# Editing a nanobody against a Niabella tRNA_anti-like protein

Our target is the tRNA_anti-like protein from Niabella.

Target sequence: MKKGKRVLLFLLAGLLLGGGYGYYQYNRKSPDVKAERAAITTNAPALVAAFSSDEPSANRKYVEKIIAVTGTVTGVKIDTAGQATVFLDGNDPMAAVTCSFYDTETATVKKLTPGQQVTVKGVCTGKLMDVVLNKCSIVH

Starting nanobody, numbered sequentially rather than by an antibody scheme: QLQLVESGGGLVQAGGSLRLSCTASGSPDSMGWFRQGPGKEREFVAVIYVNTGKLYYVDSVKGRFTISRDNAKNTLYLQMNSLKSEDTAVYYCAAIVYAAFSYIYWGKGTRVTVSS

In silico complex, binder last:
Amino acid sequence: MKKGKRVLLFLLAGLLLGGGYGYYQYNRKSPDVKAERAAITTNAPALVAAFSSDEPSANRKYVEKIIAVTGTVTGVKIDTAGQATVFLDGNDPMAAVTCSFYDTETATVKKLTPGQQVTVKGVCTGKLMDVVLNKCSIVH
Amino acid sequence: QLQLVESGGGLVQAGGSLRLSCTASGSPDSMGWFRQGPGKEREFVAVIYVNTGKLYYVDSVKGRFTISRDNAKNTLYLQMNSLKSEDTAVYYCAAIVYAAFSYIYWGKGTRVTVSS
């Protein structure tokens, strides 16, 4: 009976180690989007138009999928953490395609200029104002 | 925080002209004009994308309205010619700032009344 506190401490330690290992394994199993093939290839105007005309259908088709999007750069922003975001022209008065990159891509992305045409691969997360892609890389 | 200050609204006779101005306190990625007529929803009028110079107009104003920007003064203009009674509205300056979730900022509006 007095050993019950020791058993509880071992169980708690096991839960913390198991939880930590599970968290680590879950994060390791996340796909490397840069290495994956795009499920769908499209262009920025068509992507914006799809969400604007039928958002429920566009959500089913694109959201949580790896897609390749070709478009004209309208802006490039680099934040204080060194992570770059590329904005592609949606041929829409308000909406662009917003592409967020890890800092490992910044050297490539910072060379892009407005007016340049590029293809960006990333995970589509949906549309609020812009259509948003995360985990992006440039397709050569 | 980006601020927008509109001016240039007023009363004008049909067929007349008016020029709206909007000064931005920051560096937006696009600037434009929206309008809200009596009993109507706010509608798009015109936008300019600062970095590419690309312009958009709603069809009903093409050939009559011209959007332009003075980069040195950070000021957006809307030249409105051949005004019609259906152009009567409160005109709002708007600006988009690119971010992970891009923001749109609105001015307080300037009233344009076109009399017959």

Every structure and binding effect we discuss is a computed prediction, and none is an experimental finding.

## Step 1: I104L

We begin in the nanobody's CDR3 with I104L, and predicted affinity is far lower than for the starting design, our first reference. Ile104 rests against the target's Met129, whereas the leucine variant cannot be placed reliably on the target. The two side chains are equally large and both hydrophobic, so the position of the branch may be what matters.

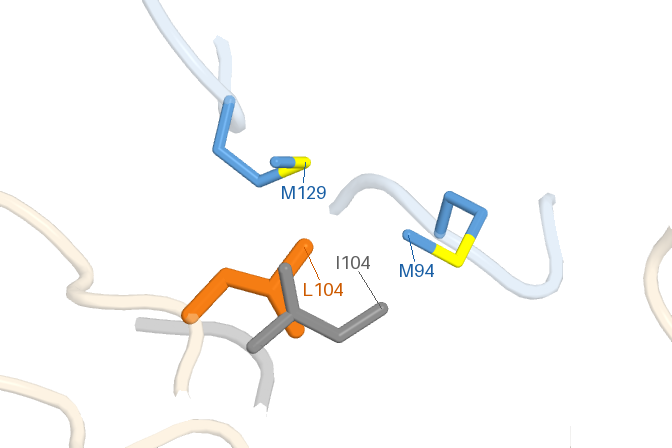
I104L near Met94 and Met129, with the old side chain in gray, the new one in orange and target residues in blue. Here and below, any dashes link polar atoms that lie close in one sampled model; the text goes by what most predictions agree on, which may be fewer bonds.

## Step 2: Y49V

With Y49V, in CDR2, predicted affinity increases. Tyr49 hydrogen-bonds to the backbone of target Asp92, while valine instead lies against Thr74, on a target strand. Binder Tyr98 also gains a backbone hydrogen bond with target Lys77 and loses contact with Gly75. A compact hydrophobic group plausibly fits this strand better. We carry Y49V forward in the new reference.

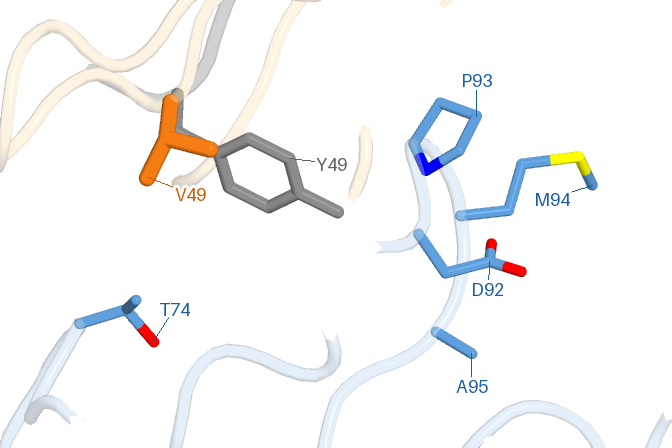
Y49V with target residues Thr74, Asp92, Pro93, Met94 and Ala95.

## Step 3: A99G

Back in CDR3, A99G is far inferior by the score. Ala99 only grazes the target's Phe87 and Thr98, yet glycine leaves no dependable bound arrangement. Such light contacts hardly explain the loss; added loop flexibility is one possibility.

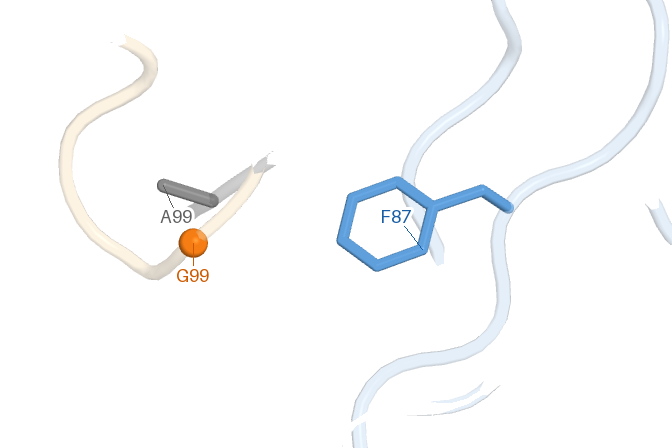
A99G laid onto the reference pose, beside target Phe87.

## Step 4: D29W

The CDR1 edit D29W is expected to reduce affinity. Asp29 forms a salt bridge with target Lys77; tryptophan meets Thr74 instead, and the nanobody shifts. Binder Tyr56 and Tyr98 gain contacts, but Val49 leaves target Thr74, and Asn51 loses both Thr74 and Pro114. The gains apparently cannot repay the lost charge pair and the disturbance to CDR2.

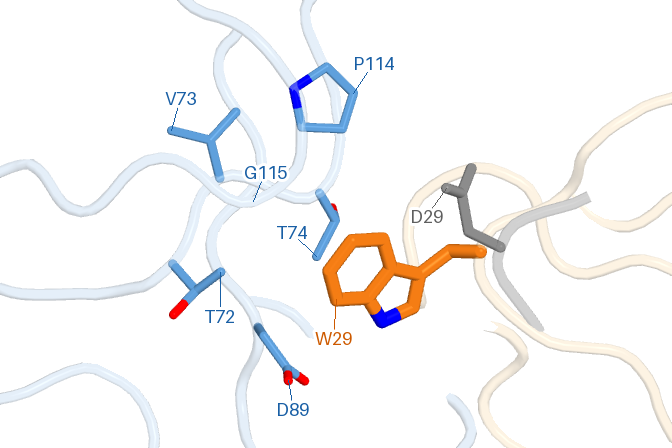
D29W with the old binder laid onto the new pose, near target residues including Thr74, Asp89 and Pro114.

## Step 5: V49N

We revisit position 49 with V49N, which underperforms greatly in silico. Valine contacts target Thr74, but asparagine yields no convincing complex. Both are smaller than the original tyrosine, so making room is unlikely to be the whole story. Valine's nonpolar, branched shape probably counts too.

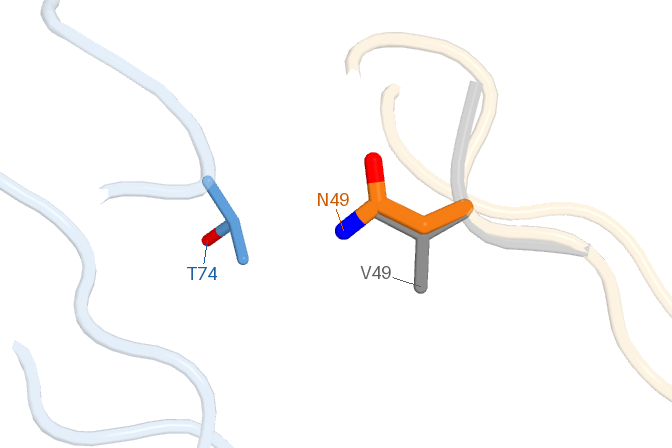
V49N laid onto the reference pose, beside target Thr74.

## Step 6: Y56Q

Just past CDR2 comes Y56Q, and predicted affinity decreases sharply. Tyr56 lies along the target loop at Asn91, Asp92 and Pro93, hydrogen-bonding to Asp89 and the Asp92 backbone. With glutamine, the binding geometry is uncertain. An amide can make hydrogen bonds, but it presumably cannot replace the ring's broad surface.

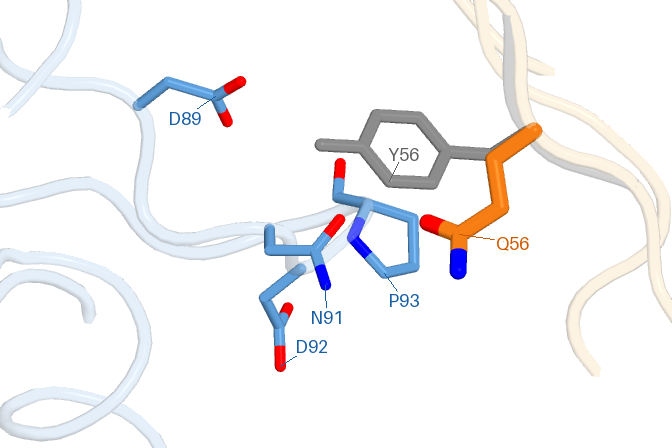
Y56Q laid onto the reference pose, with target Asp89, Asn91, Asp92 and Pro93.

## Step 7: A100D

For A100D, in CDR3, predicted affinity is much lower. Ala100 just brushes the target's Thr98 and Val132, and the aspartate variant has no reliable placement. The contacts say little here, though a carboxylate may be costly to shield from water beside these uncharged residues.

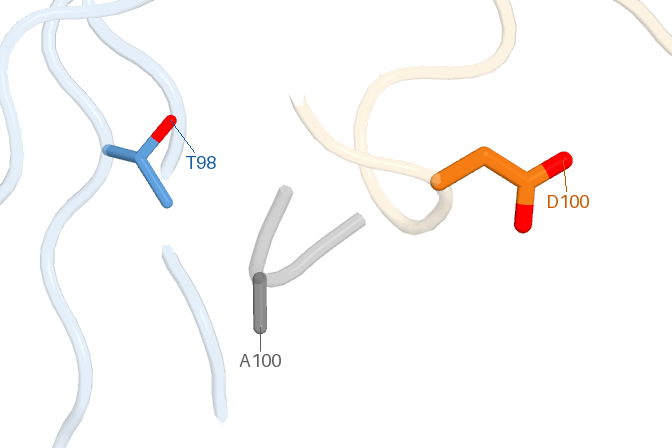
A100D laid onto the reference pose, beside target Thr98.

## Step 8: I104D

Returning to position 104, I104D is expected to reduce affinity greatly. Isoleucine offers target Met129 a hydrophobic partner, while aspartate brings a charge and leaves the complex poorly defined. Remember that leucine also fares badly, so the likely requirement is isoleucine's particular shape, for the interface or for CDR3 itself.

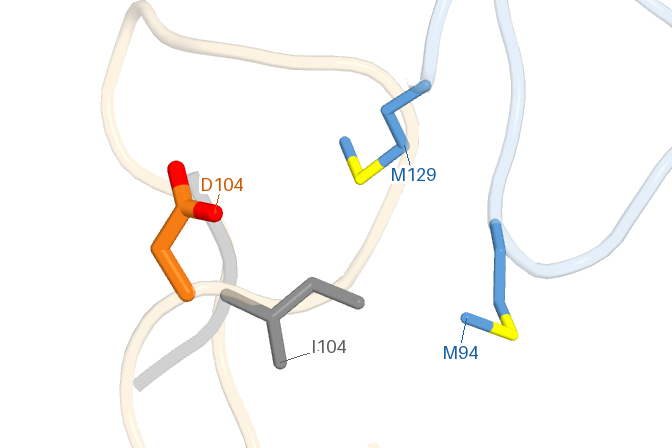
I104D laid onto the reference pose, near target Met94 and Met129.

## Step 9: F101P

Staying in CDR3, F101P underperforms the reference by a wide margin in silico. Phe101 leans on Leu128 in a target loop, and with proline no clear binding mode emerges. Proline both removes the aromatic surface and restricts the backbone, and either could be responsible.

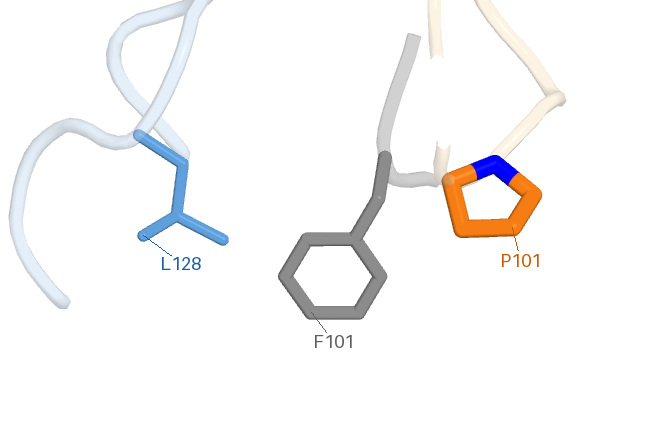
F101P laid onto the reference pose, beside target Leu128.

## Step 10: N51I

In CDR2, N51I gives far lower predicted affinity. Asn51 touches target Pro114 and hydrogen-bonds to the backbone of Thr74. Isoleucine keeps the proline contact, but its side chain cannot make that bond, and binder Tyr98 loses its own hydrogen bond to Thr74. This suggests that the polar link to the strand is an important part of what asparagine contributes.

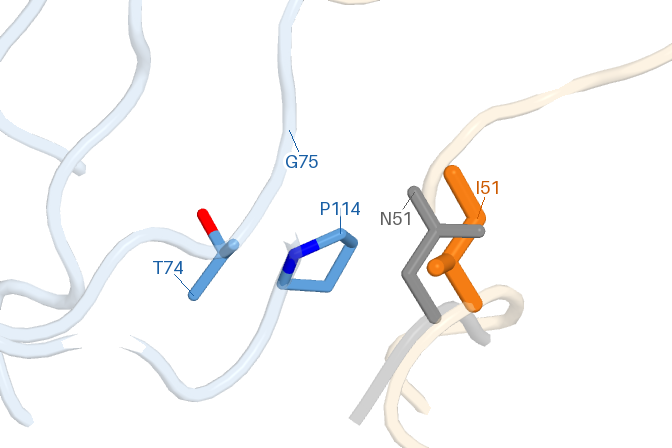
N51I with target residues Thr74, Gly75 and Pro114.

## Step 11: Y98G

Next is Y98G, in CDR3, and predicted affinity decreases steeply. Tyr98 spans the target's Thr74, Lys77 and Phe87, with a hydrogen bond to Thr74 and a backbone one to Lys77. The glycine variant cannot be positioned with any certainty. Removing the ring probably leaves a gap over these strands and loosens the loop.

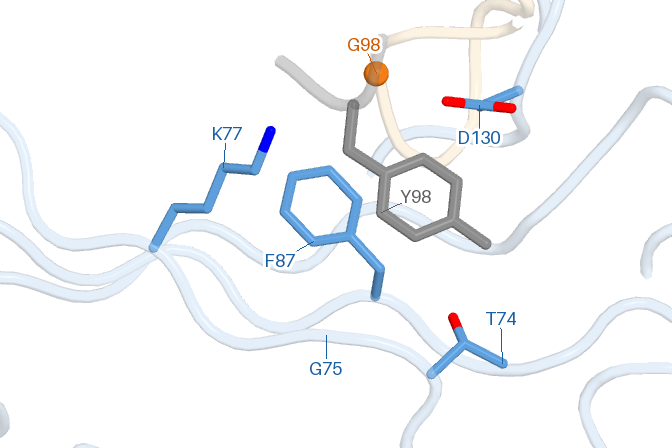
Y98G laid onto the reference pose, with target Thr74, Gly75, Lys77, Phe87 and Asp130.

## Step 12: K54T

The CDR2 edit K54T is greatly inferior by the score. Lys54 makes a salt bridge with target Asp89 and a hydrogen bond with Asn91; with threonine, we get no trustworthy complex. Being short and neutral, threonine seems to lack the reach and charge that suit this acidic loop.

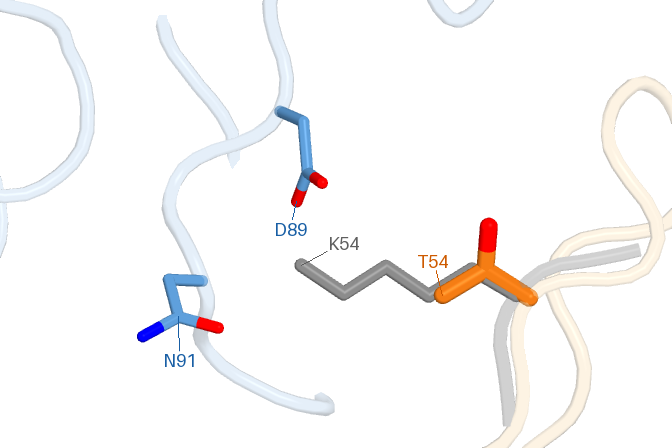
K54T laid onto the reference pose, near target Asp89 and Asn91.

## Step 13: S102K

With S102K, in CDR3, predicted affinity is far lower. Ser102 hydrogen-bonds to target Asp130, so you might expect lysine to form a salt bridge, yet its variant has no well-defined bound arrangement. Perhaps the long side chain does not fit where a small hydroxyl does.

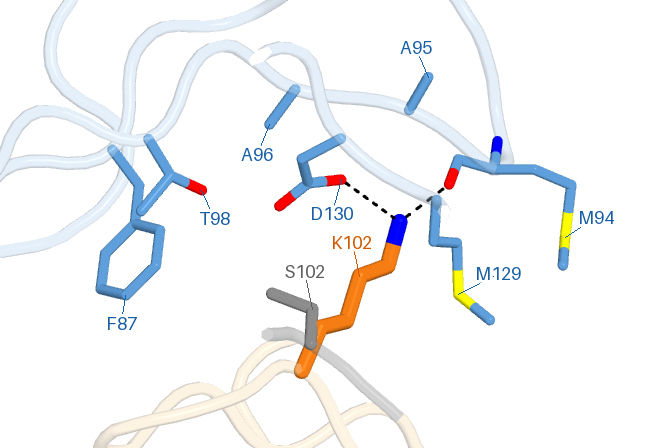
S102K among target residues including Phe87, Met94, Met129 and Asp130.

## Step 14: S30R

In CDR1, S30R outperforms the reference in silico. Ser30 has no consistent partner, whereas arginine hydrogen-bonds to the backbone of target Asp92 and Pro93. Its length and hydrogen-bond donors plausibly let it engage a loop that serine cannot reach.

Other contacts rearrange as well. Binder Tyr98 gains target Ala96, Met129 and a hydrogen bond to the Met94 backbone. Binder Val49 and Thr52 come away from target Thr74, and binder Tyr56 loses its bond to the Asp92 backbone. S30R joins Y49V in the reference.

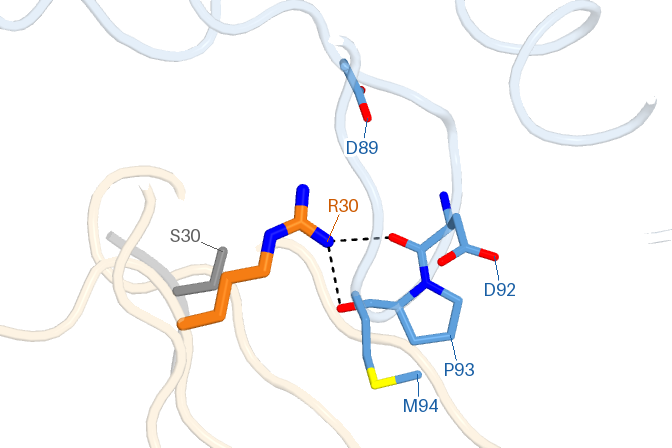
S30R with target residues Asp89, Asp92, Pro93 and Met94.

## Step 15: T52I

T52I, in CDR2, is expected to enhance affinity greatly. In the reference, Thr52 has no lasting contact, while isoleucine settles against the target's Thr74 and Pro114. The larger nonpolar surface probably suits the threonine methyl and the proline ring.

Binder Val49 returns to target Thr74, and binder Tyr56 regains its bond to the Asp92 backbone. Binder Tyr98 hydrogen-bonds to Thr74, giving up its contact with target Ala96 and its backbone bonds with Lys77 and Met94. We keep this edit too.

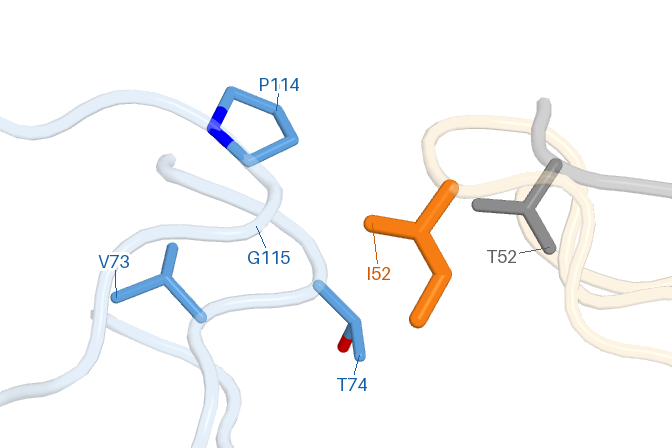
T52I with target residues Val73, Thr74, Pro114 and Gly115.

## What this target wants from a binder

The best design overall combines Y49V, S30R and T52I. It is far superior to the start by the score, and its interface is predicted with confidence.

Final sequence: QLQLVESGGGLVQAGGSLRLSCTASGSPDRMGWFRQGPGKEREFVAVIVVNIGKLYYVDSVKGRFTISRDNAKNTLYLQMNSLKSEDTAVYYCAAIVYAAFSYIYWGKGTRVTVSS

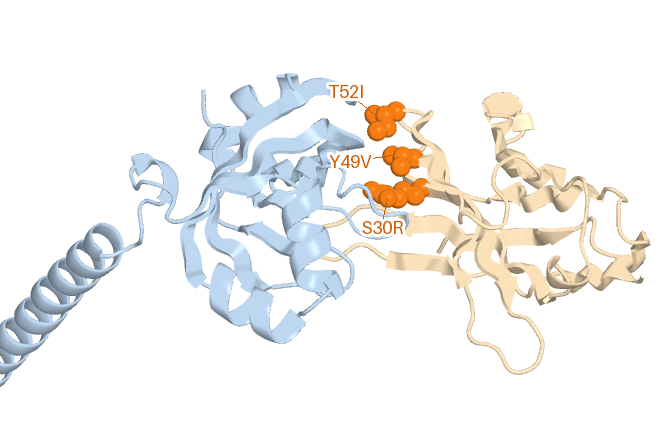
The whole final complex, with the target in pale blue, the binder in pale orange and the side chains changed by S30R, Y49V and T52I as orange spheres.

Facing the target loop from Asp89 to Met94, the predictions favor long, positive side chains and an aromatic ring. Binder Arg30 and Lys54 both form salt bridges with Asp89 in the final model, and Tyr56 supplies surface and hydrogen bonds. The binder's Phe34, Phe44, Val47 and Ile96 cover target Pro93 and Met94, although no step tests them.

Around target Thr74 and Pro114, they favor branched hydrophobic residues at binder positions 49 and 52, with Asn51 kept polar for its bond to the target backbone. Binder Tyr98 bridges the strands, and Asp29 complements target Lys77.

Toward target Leu128 and Asp130, they favor keeping the binder's aromatic Phe101 and small, polar Ser102. Binder Ala99, Ala100 and Ile104 are also preferred over the replacements tried, though none is a main contact in the final model.

The predictions argue against the glycines, proline and charges tried in CDR3, against shortening Lys54 or Tyr56, and against trading the polar links of Asp29 or Asn51 for hydrophobic bulk. Placement matters down to a single residue: isoleucine greatly lowers predicted affinity at position 51, where it removes a hydrogen bond, and greatly raises it at 52, where it adds packing.